User: How can a minibinder grip a site where a run of acidic side chains lies beside a nonpolar patch? The target is a DUF6894 family protein from an unclassified Sphingomonas.

Target sequence: MSRYFFHLHESGSVTLDEEGSELADLAQVRHFGLKGARGLMAAQVCEGHLYLDGKIQVVDAGGAEVMSLRFAEAVAISPPTA

Starting binder, 91 residues: SLDIDRTADEIAEIMGKTGNLLLMIPTKKAIRQIYDAGIRSKDDIAKLFTKVFEEKGIDLKKNVFPDISDEEAEEKKSQIFEVVLKAILAQ

The two are predicted to dock like this:
């Protein structure tokens, strides 16, 4: 178990995760981060828009970036039929 | 001792939004601020919890409970504040 901090980056704005979360390994970290990004995007879609220009920056307790999860990578987008 | 992660997980279950980072960040911040402020009443928990969410641009009814009645949303919010209160008083 280690503590990881999930900082939200949106178009020149950063929301800091000050408390972090205790997670067992990087697979759990990735799962948690992807769910977090998808939850944010779902809320955007409910308001009629979707902004893919953002990411979740994951930092460990020592301040090192261990993962970067772009919103565009959190979902598969099927193009419309022509 | 205060178990923020477990307390926040219980709250996420009430919200029906387990693993949602947009909600987990302000939830944990609110729990920490309430604990650090020495708050021990449900009314004051409600005020500070709501304030922390509003600072992140999140309305508990509109953004967390959009698909249920206002009465049901108030009931869910009451459950959330009770979870925080129990966690604080268990110290």
């Amino acid at each position: 178990m280690s503590r990881y901090f999930f900082h939200l980056h949106e178009s020149g704005s950063v929301t800091l995760d000050e408390e972090g979360s205790e997670l067992a390994d990087l697979a759990q970290v990735r799962h948690f981060g992807l769910k977090g990004a998808r939850g944010l995007m779902a809320a955007q879609v409910c308001e009629g828009h979707l902004y893919l220009d953002g990411k979740i920056q994951v930092v460990d307790a020592g301040g090192a970036e261990v993962m970067s999860l772009r919103f565009a990578e959190a979902v598969a987008i099927s193009p419309p039929t022509a | 001792s205060l178990d923020i992660d477990r307390t926040a997980d219980e709250i996420a279950e009430i919200m029906g939004k387990t693993g949602n980072l947009l909600l987990m960040i302000p939830t944990k911040k609110a729990i920490r601020q309430i604990y650090d402020a020495g708050i021990r009443s449900k009314d004051d928990i409600a005020k500070l919890f709501t304030k922390v969410f509003e600072e992140k641009g999140i309305d508990l009814k509109k953004n967390v409970f959009p698909d249920i009645s206002d009465e049901e949303a108030e009931e869910k919010k009451s459950q959330i504040f009770e979870v925080v209160l129990k966690a604080i008083l268990a110290q």

Expert: It has to cover nonpolar surface while leaving charged groups either solvated or paired. All structures and outcomes here come from computation, not measurement.

User: The first candidate is K28R. Binder Lys28 lies against target Glu19, hydrogen-bonds to Ser21 and the Gly20 backbone, and sits near the like-charged Arg3.

Expert: Predicted affinity is much lower, with no reliable binding mode. Arginine keeps the charge, so its bulkier tip may be the problem. The starting design remains the parent sequence.

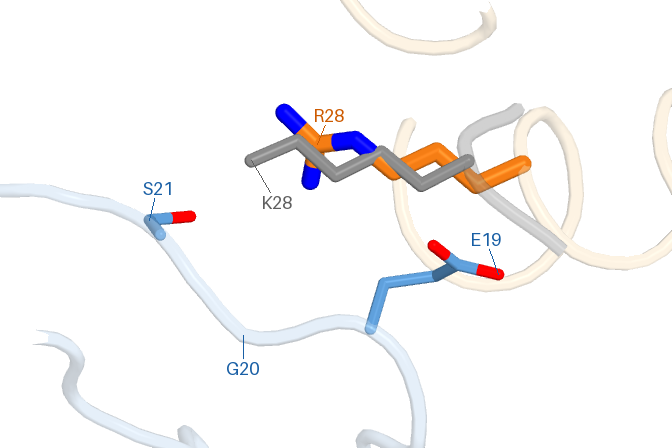
K28R, with the old side chain gray, the new one orange, and target Glu19, Gly20 and Ser21 blue. Throughout, dashed lines are the polar contacts of just the one model drawn; a bond that most other predictions lack is treated as absent in the text.

User: What about L22K? Leu22, in the binder's second helix, touches target Leu40.

Expert: Predicted affinity is much higher, and this becomes the parent sequence. Lys22 rests against target Leu8 and Leu40 and forms a salt bridge with Glu10. Its hydrocarbon stem probably stands in for leucine while its amine reaches the acid. Binder Leu21 also gains a backbone hydrogen bond to target Gly36.

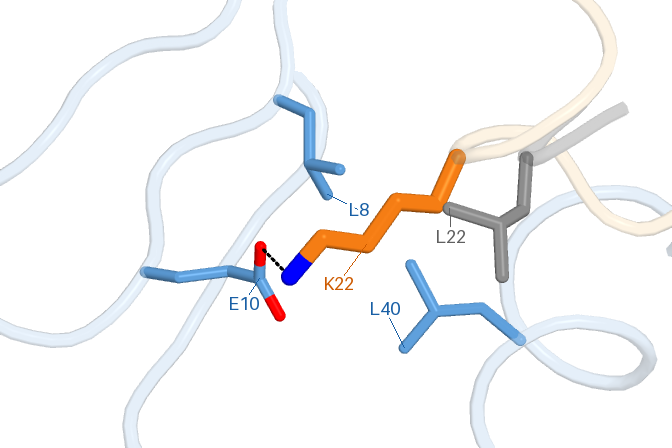
L22K beside target Leu8, Glu10 and Leu40.

User: K22N/K56R replaces that lysine along with third-helix Lys56, which pairs with target Glu18. What happens?

Expert: The candidate has much lower predicted affinity and cannot be placed with confidence. Asparagine is short and neutral, so it probably forfeits the Glu10 bridge, though either change could contribute.

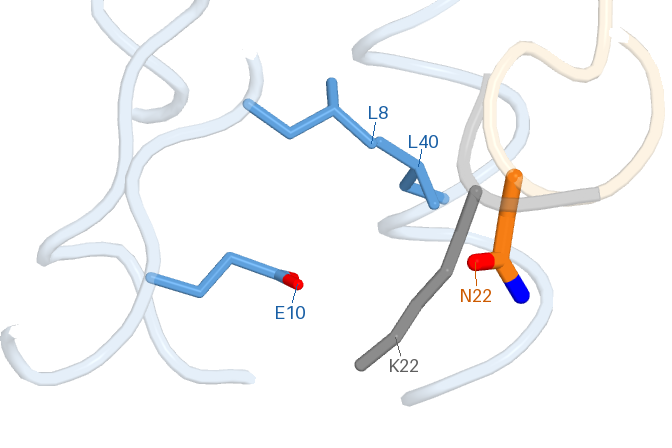
K22N with target Leu8, Glu10 and Leu40.

User: And K22V/K56I, replacing the same partners of target Glu10 and Glu18?

Expert: Predicted affinity is again far lower, and the pose is uncertain. Neither nonpolar side chain can form a salt bridge, a plausible cost on this acidic surface.

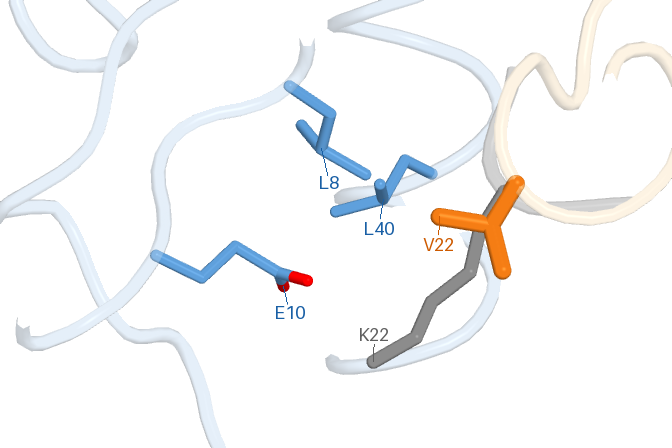
K22V laid onto the parent's pose, with target Leu8, Glu10 and Leu40.

User: How does G19E/K62R fare? Binder Gly19, in a loop, grazes target Lys35, Gly36 and Gly39, while Lys62, in the binder's fourth helix, makes no lasting contact.

Expert: Predicted affinity is about the same, so the parent sequence stays. The binder's new Glu19 touches target Lys35 without forming a salt bridge, and binder Arg62 finds no steady partner, so apparently little is added.

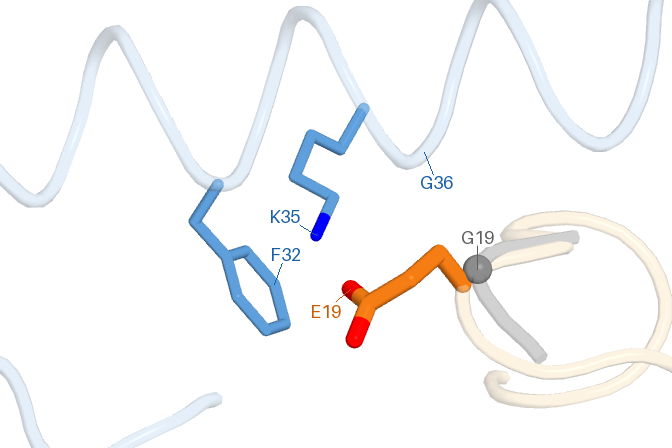
G19E near target Phe32, Lys35 and Gly36.

User: What of P26V/K62R? Neither Pro26, in the binder's second helix, nor Lys62 consistently touches the target.

Expert: Predicted affinity is higher, and both changes join L22K in the parent sequence. Neither new residue makes a steady contact, so the contacts don't explain the gain. Replacing proline restores a backbone NH and may steady the helix, but neither change is tested alone.

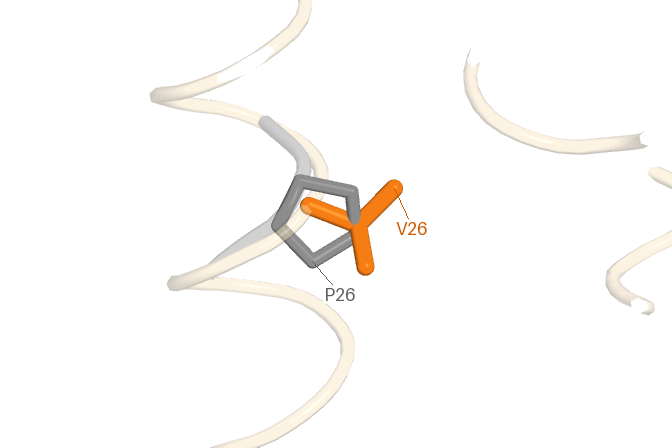
P26V, with no target residue close enough to draw.

User: Binder Lys22 now touches target Leu8 and pairs with Glu10. What does K22M do?

Expert: It leaves predicted affinity much lower. Met22 touches target Leu8 and Thr15, but the salt bridge is gone. Methionine is also long and flexible, which suggests that lysine's charge is what matters.

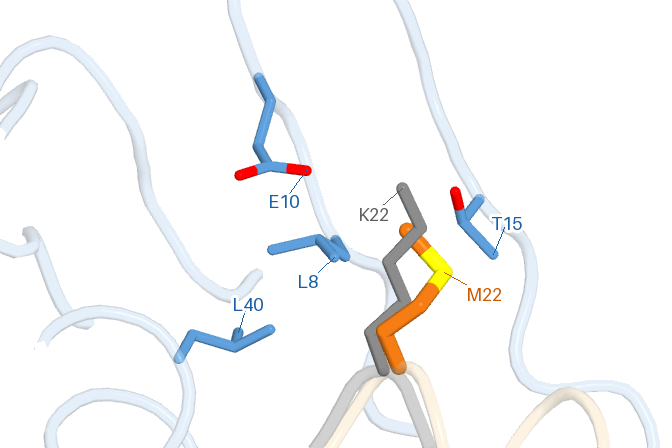
K22M among target Leu8, Glu10, Thr15 and Leu40.

User: K22V/K28L replaces both the lysine at target Glu10 and the one bonding to target Gly20 and Ser21. How does it compare?

Expert: Far lower predicted affinity results, without a dependable pose. These side chains cannot make the lysines' polar bonds, and both losses may count.

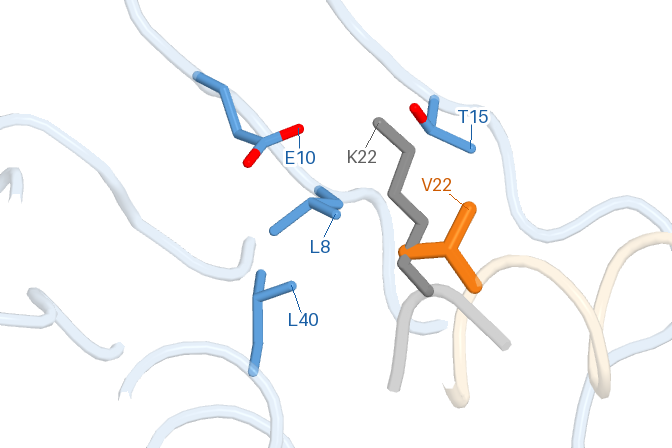
K22V overlaid on the parent's pose, with target Leu8, Glu10, Thr15 and Leu40.

User: And N20R? Asn20, in the loop before the binder's second helix, rests on target Gly39.

Expert: Predicted affinity is much lower. Arg20 finds no stable contact, and binder Leu21 loses its backbone bond to target Gly36. A long, charged residue may disturb this close approach to the target's helix.

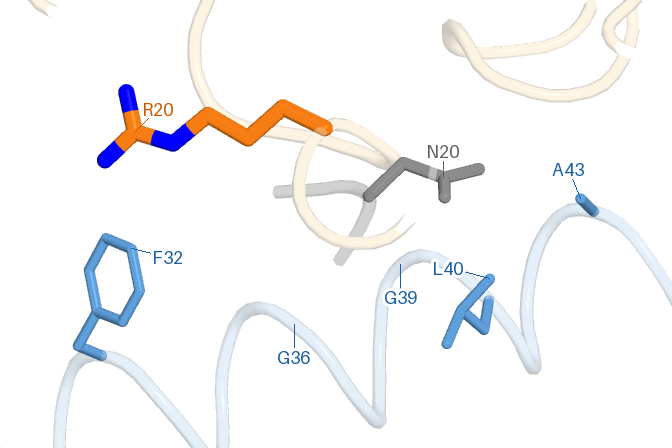
N20R near target Gly36, Gly39, Leu40 and Ala43.

User: Consider L21M/K28V. Second-helix Leu21 nestles among target Phe6, Leu8, Gly36 and Ile56, and binder Lys28 bonds to target Gly20 and Ser21.

Expert: This candidate is much lower in predicted affinity, and its placement is unclear. Valine lacks lysine's amine, and methionine may fit the patch less well, but their effects cannot be separated.

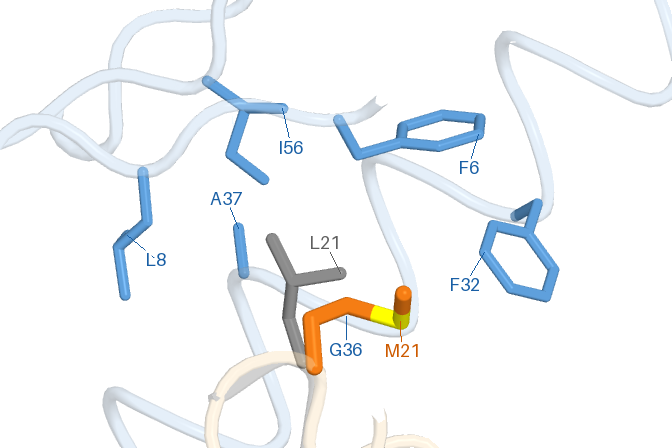
L21M laid onto the parent's pose, with target Phe6, Leu8, Gly36 and Ile56.

User: What about R32H? Arg32, further along the binder's second helix, lies against target Glu19 and forms a salt bridge with it.

Expert: Predicted affinity is far lower. His32 still touches that glutamate and hydrogen-bonds to it, but binder Ile4 loses contact with it. A shorter, mostly neutral side chain seems a poor substitute for the charge pair.

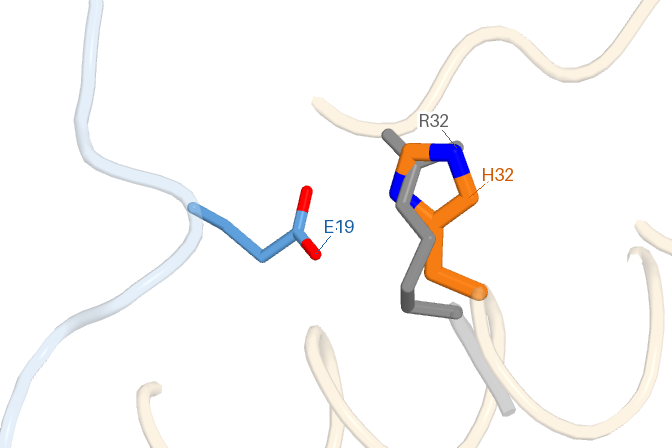
R32H beside target Glu19.

User: K22H/M24Q changes the partner of target Leu8 and Glu10, plus binder Met24, which has no regular contact. What follows?

Expert: Predicted affinity is lower. His22 touches target Leu8 and Thr15, and binder Gln24 only brushes target Phe32. The missing Glu10 bridge is a likely cause, though the part M24Q plays is unknown.

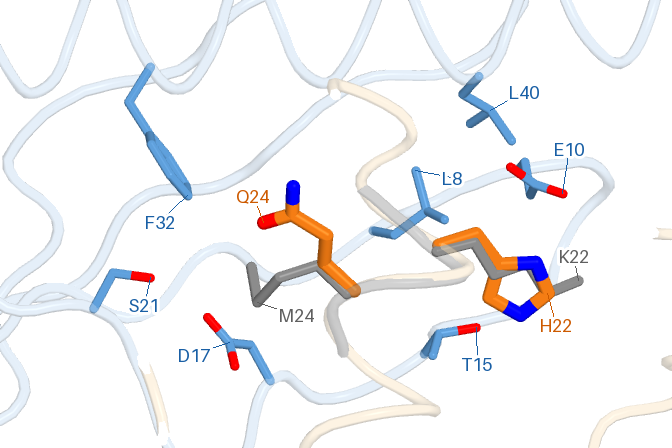
K22H/M24Q with target Leu8, Glu10, Thr15 and Phe32.

User: And I25G? Ile25, in the binder's second helix, sits against target Thr15 and Asp17.

Expert: Affinity is predicted to be much lower, and no convincing pose emerges. Glycine removes the packing side chain and may also loosen the helix.

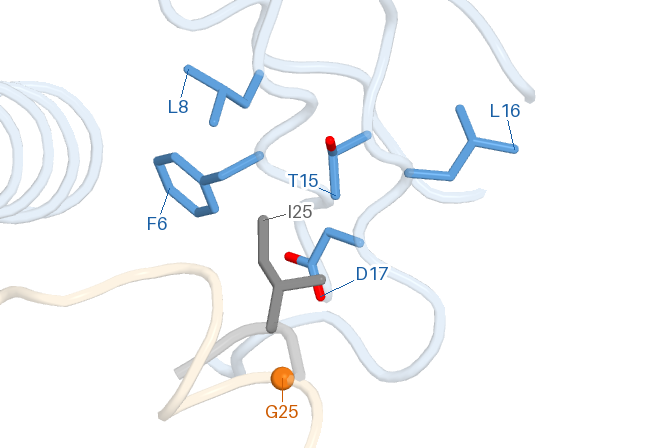
I25G near target Thr15, Leu16 and Asp17.

User: How about L21D, at the leucine that meets target Phe6, Leu8, Gly36 and Ile56?

Expert: Here predicted affinity is far lower. Asp21 keeps the backbone bond to Gly36 and still touches Ile56, but loses Phe6 and Leu8. Placing a carboxylate against nonpolar surface probably costs hydration as well as packing.

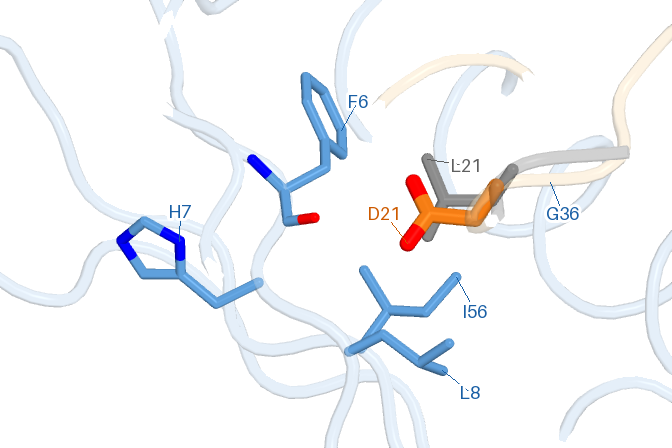
L21D among target Phe6, Leu8, Gly36 and Ile56.

User: N20M/K22I replaces the asparagine on target Gly39 and the lysine at target Leu8 and Glu10. How does that go?

Expert: The pair gives much lower predicted affinity. The binder shifts, with its Met20 on target Gly39 and its Ile22 on target Gly36. Binder Leu21 loses its backbone bond, and binder Lys29 its salt bridge to target Glu18. Losing the Glu10 anchor may contribute to the shift.

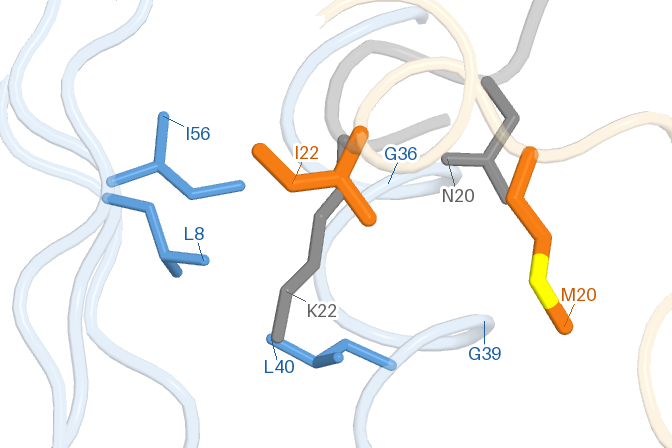
N20M/K22I, with the old binder laid onto the new pose near target Leu8, Gly36 and Gly39.

User: What about K22F/I25Q, changing the residues that meet target Leu8 and Glu10, and Thr15 and Asp17, respectively?

Expert: Predicted affinity is much lower, with no trustworthy pose. Phenylalanine cannot form a salt bridge, and glutamine may pack less well than isoleucine; either could be responsible.

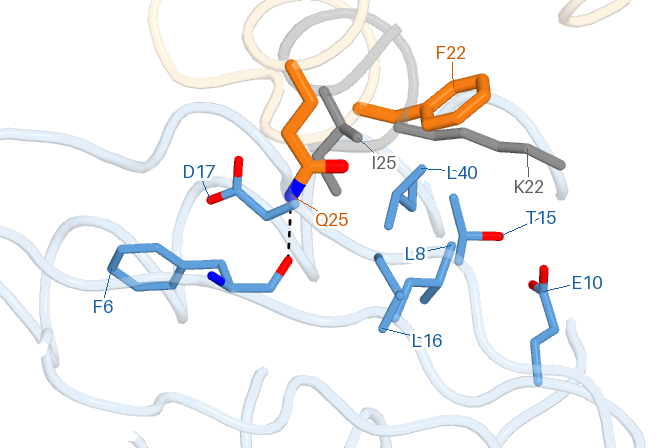
K22F/I25Q with target Leu8, Glu10, Thr15 and Asp17.

User: Which candidate is best overall?

Expert: L22K/P26V/K62R, with much higher predicted affinity than the start and a confidently modelled interface.

Final sequence: SLDIDRTADEIAEIMGKTGNLKLMIVTKKAIRQIYDAGIRSKDDIAKLFTKVFEEKGIDLKRNVFPDISDEEAEEKKSQIFEVVLKAILAQ

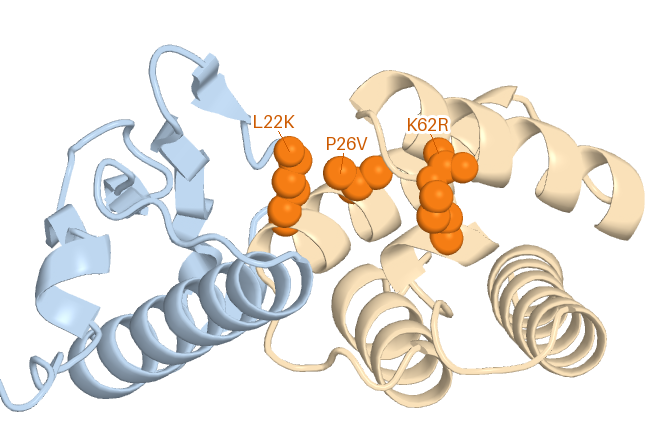
The final complex, with the target pale blue, the binder pale orange, and the L22K/P26V/K62R side chains as orange spheres.

User: So what does this target want from a binder?

Expert: The predictions favor a second helix that combines nonpolar packing with well-placed positive charges. Binder Leu21 covers the patch around target Phe6, Leu8 and Ile56, and binder Ile25 supplies bulk against target Thr15 and Asp17. Binder position 22 favors lysine, which spans target Leu8 and Glu10. Position 28 favors lysine for bonding to target Gly20 and Ser21, and position 32 arginine for pairing with target Glu19.

Binder Asp5 and Lys29 add salt bridges to target Arg3 and Glu18, though neither is varied. Binder Val26 and Arg62 are favored together, without steady target contacts.

The predictions argue against an acid at binder position 21, a neutral residue at 22, glycine at 25, histidine at 32, and arginine at 20 or 28. Even on this acidic surface, positive charge appears to help only where the side chain fits and reaches a partner.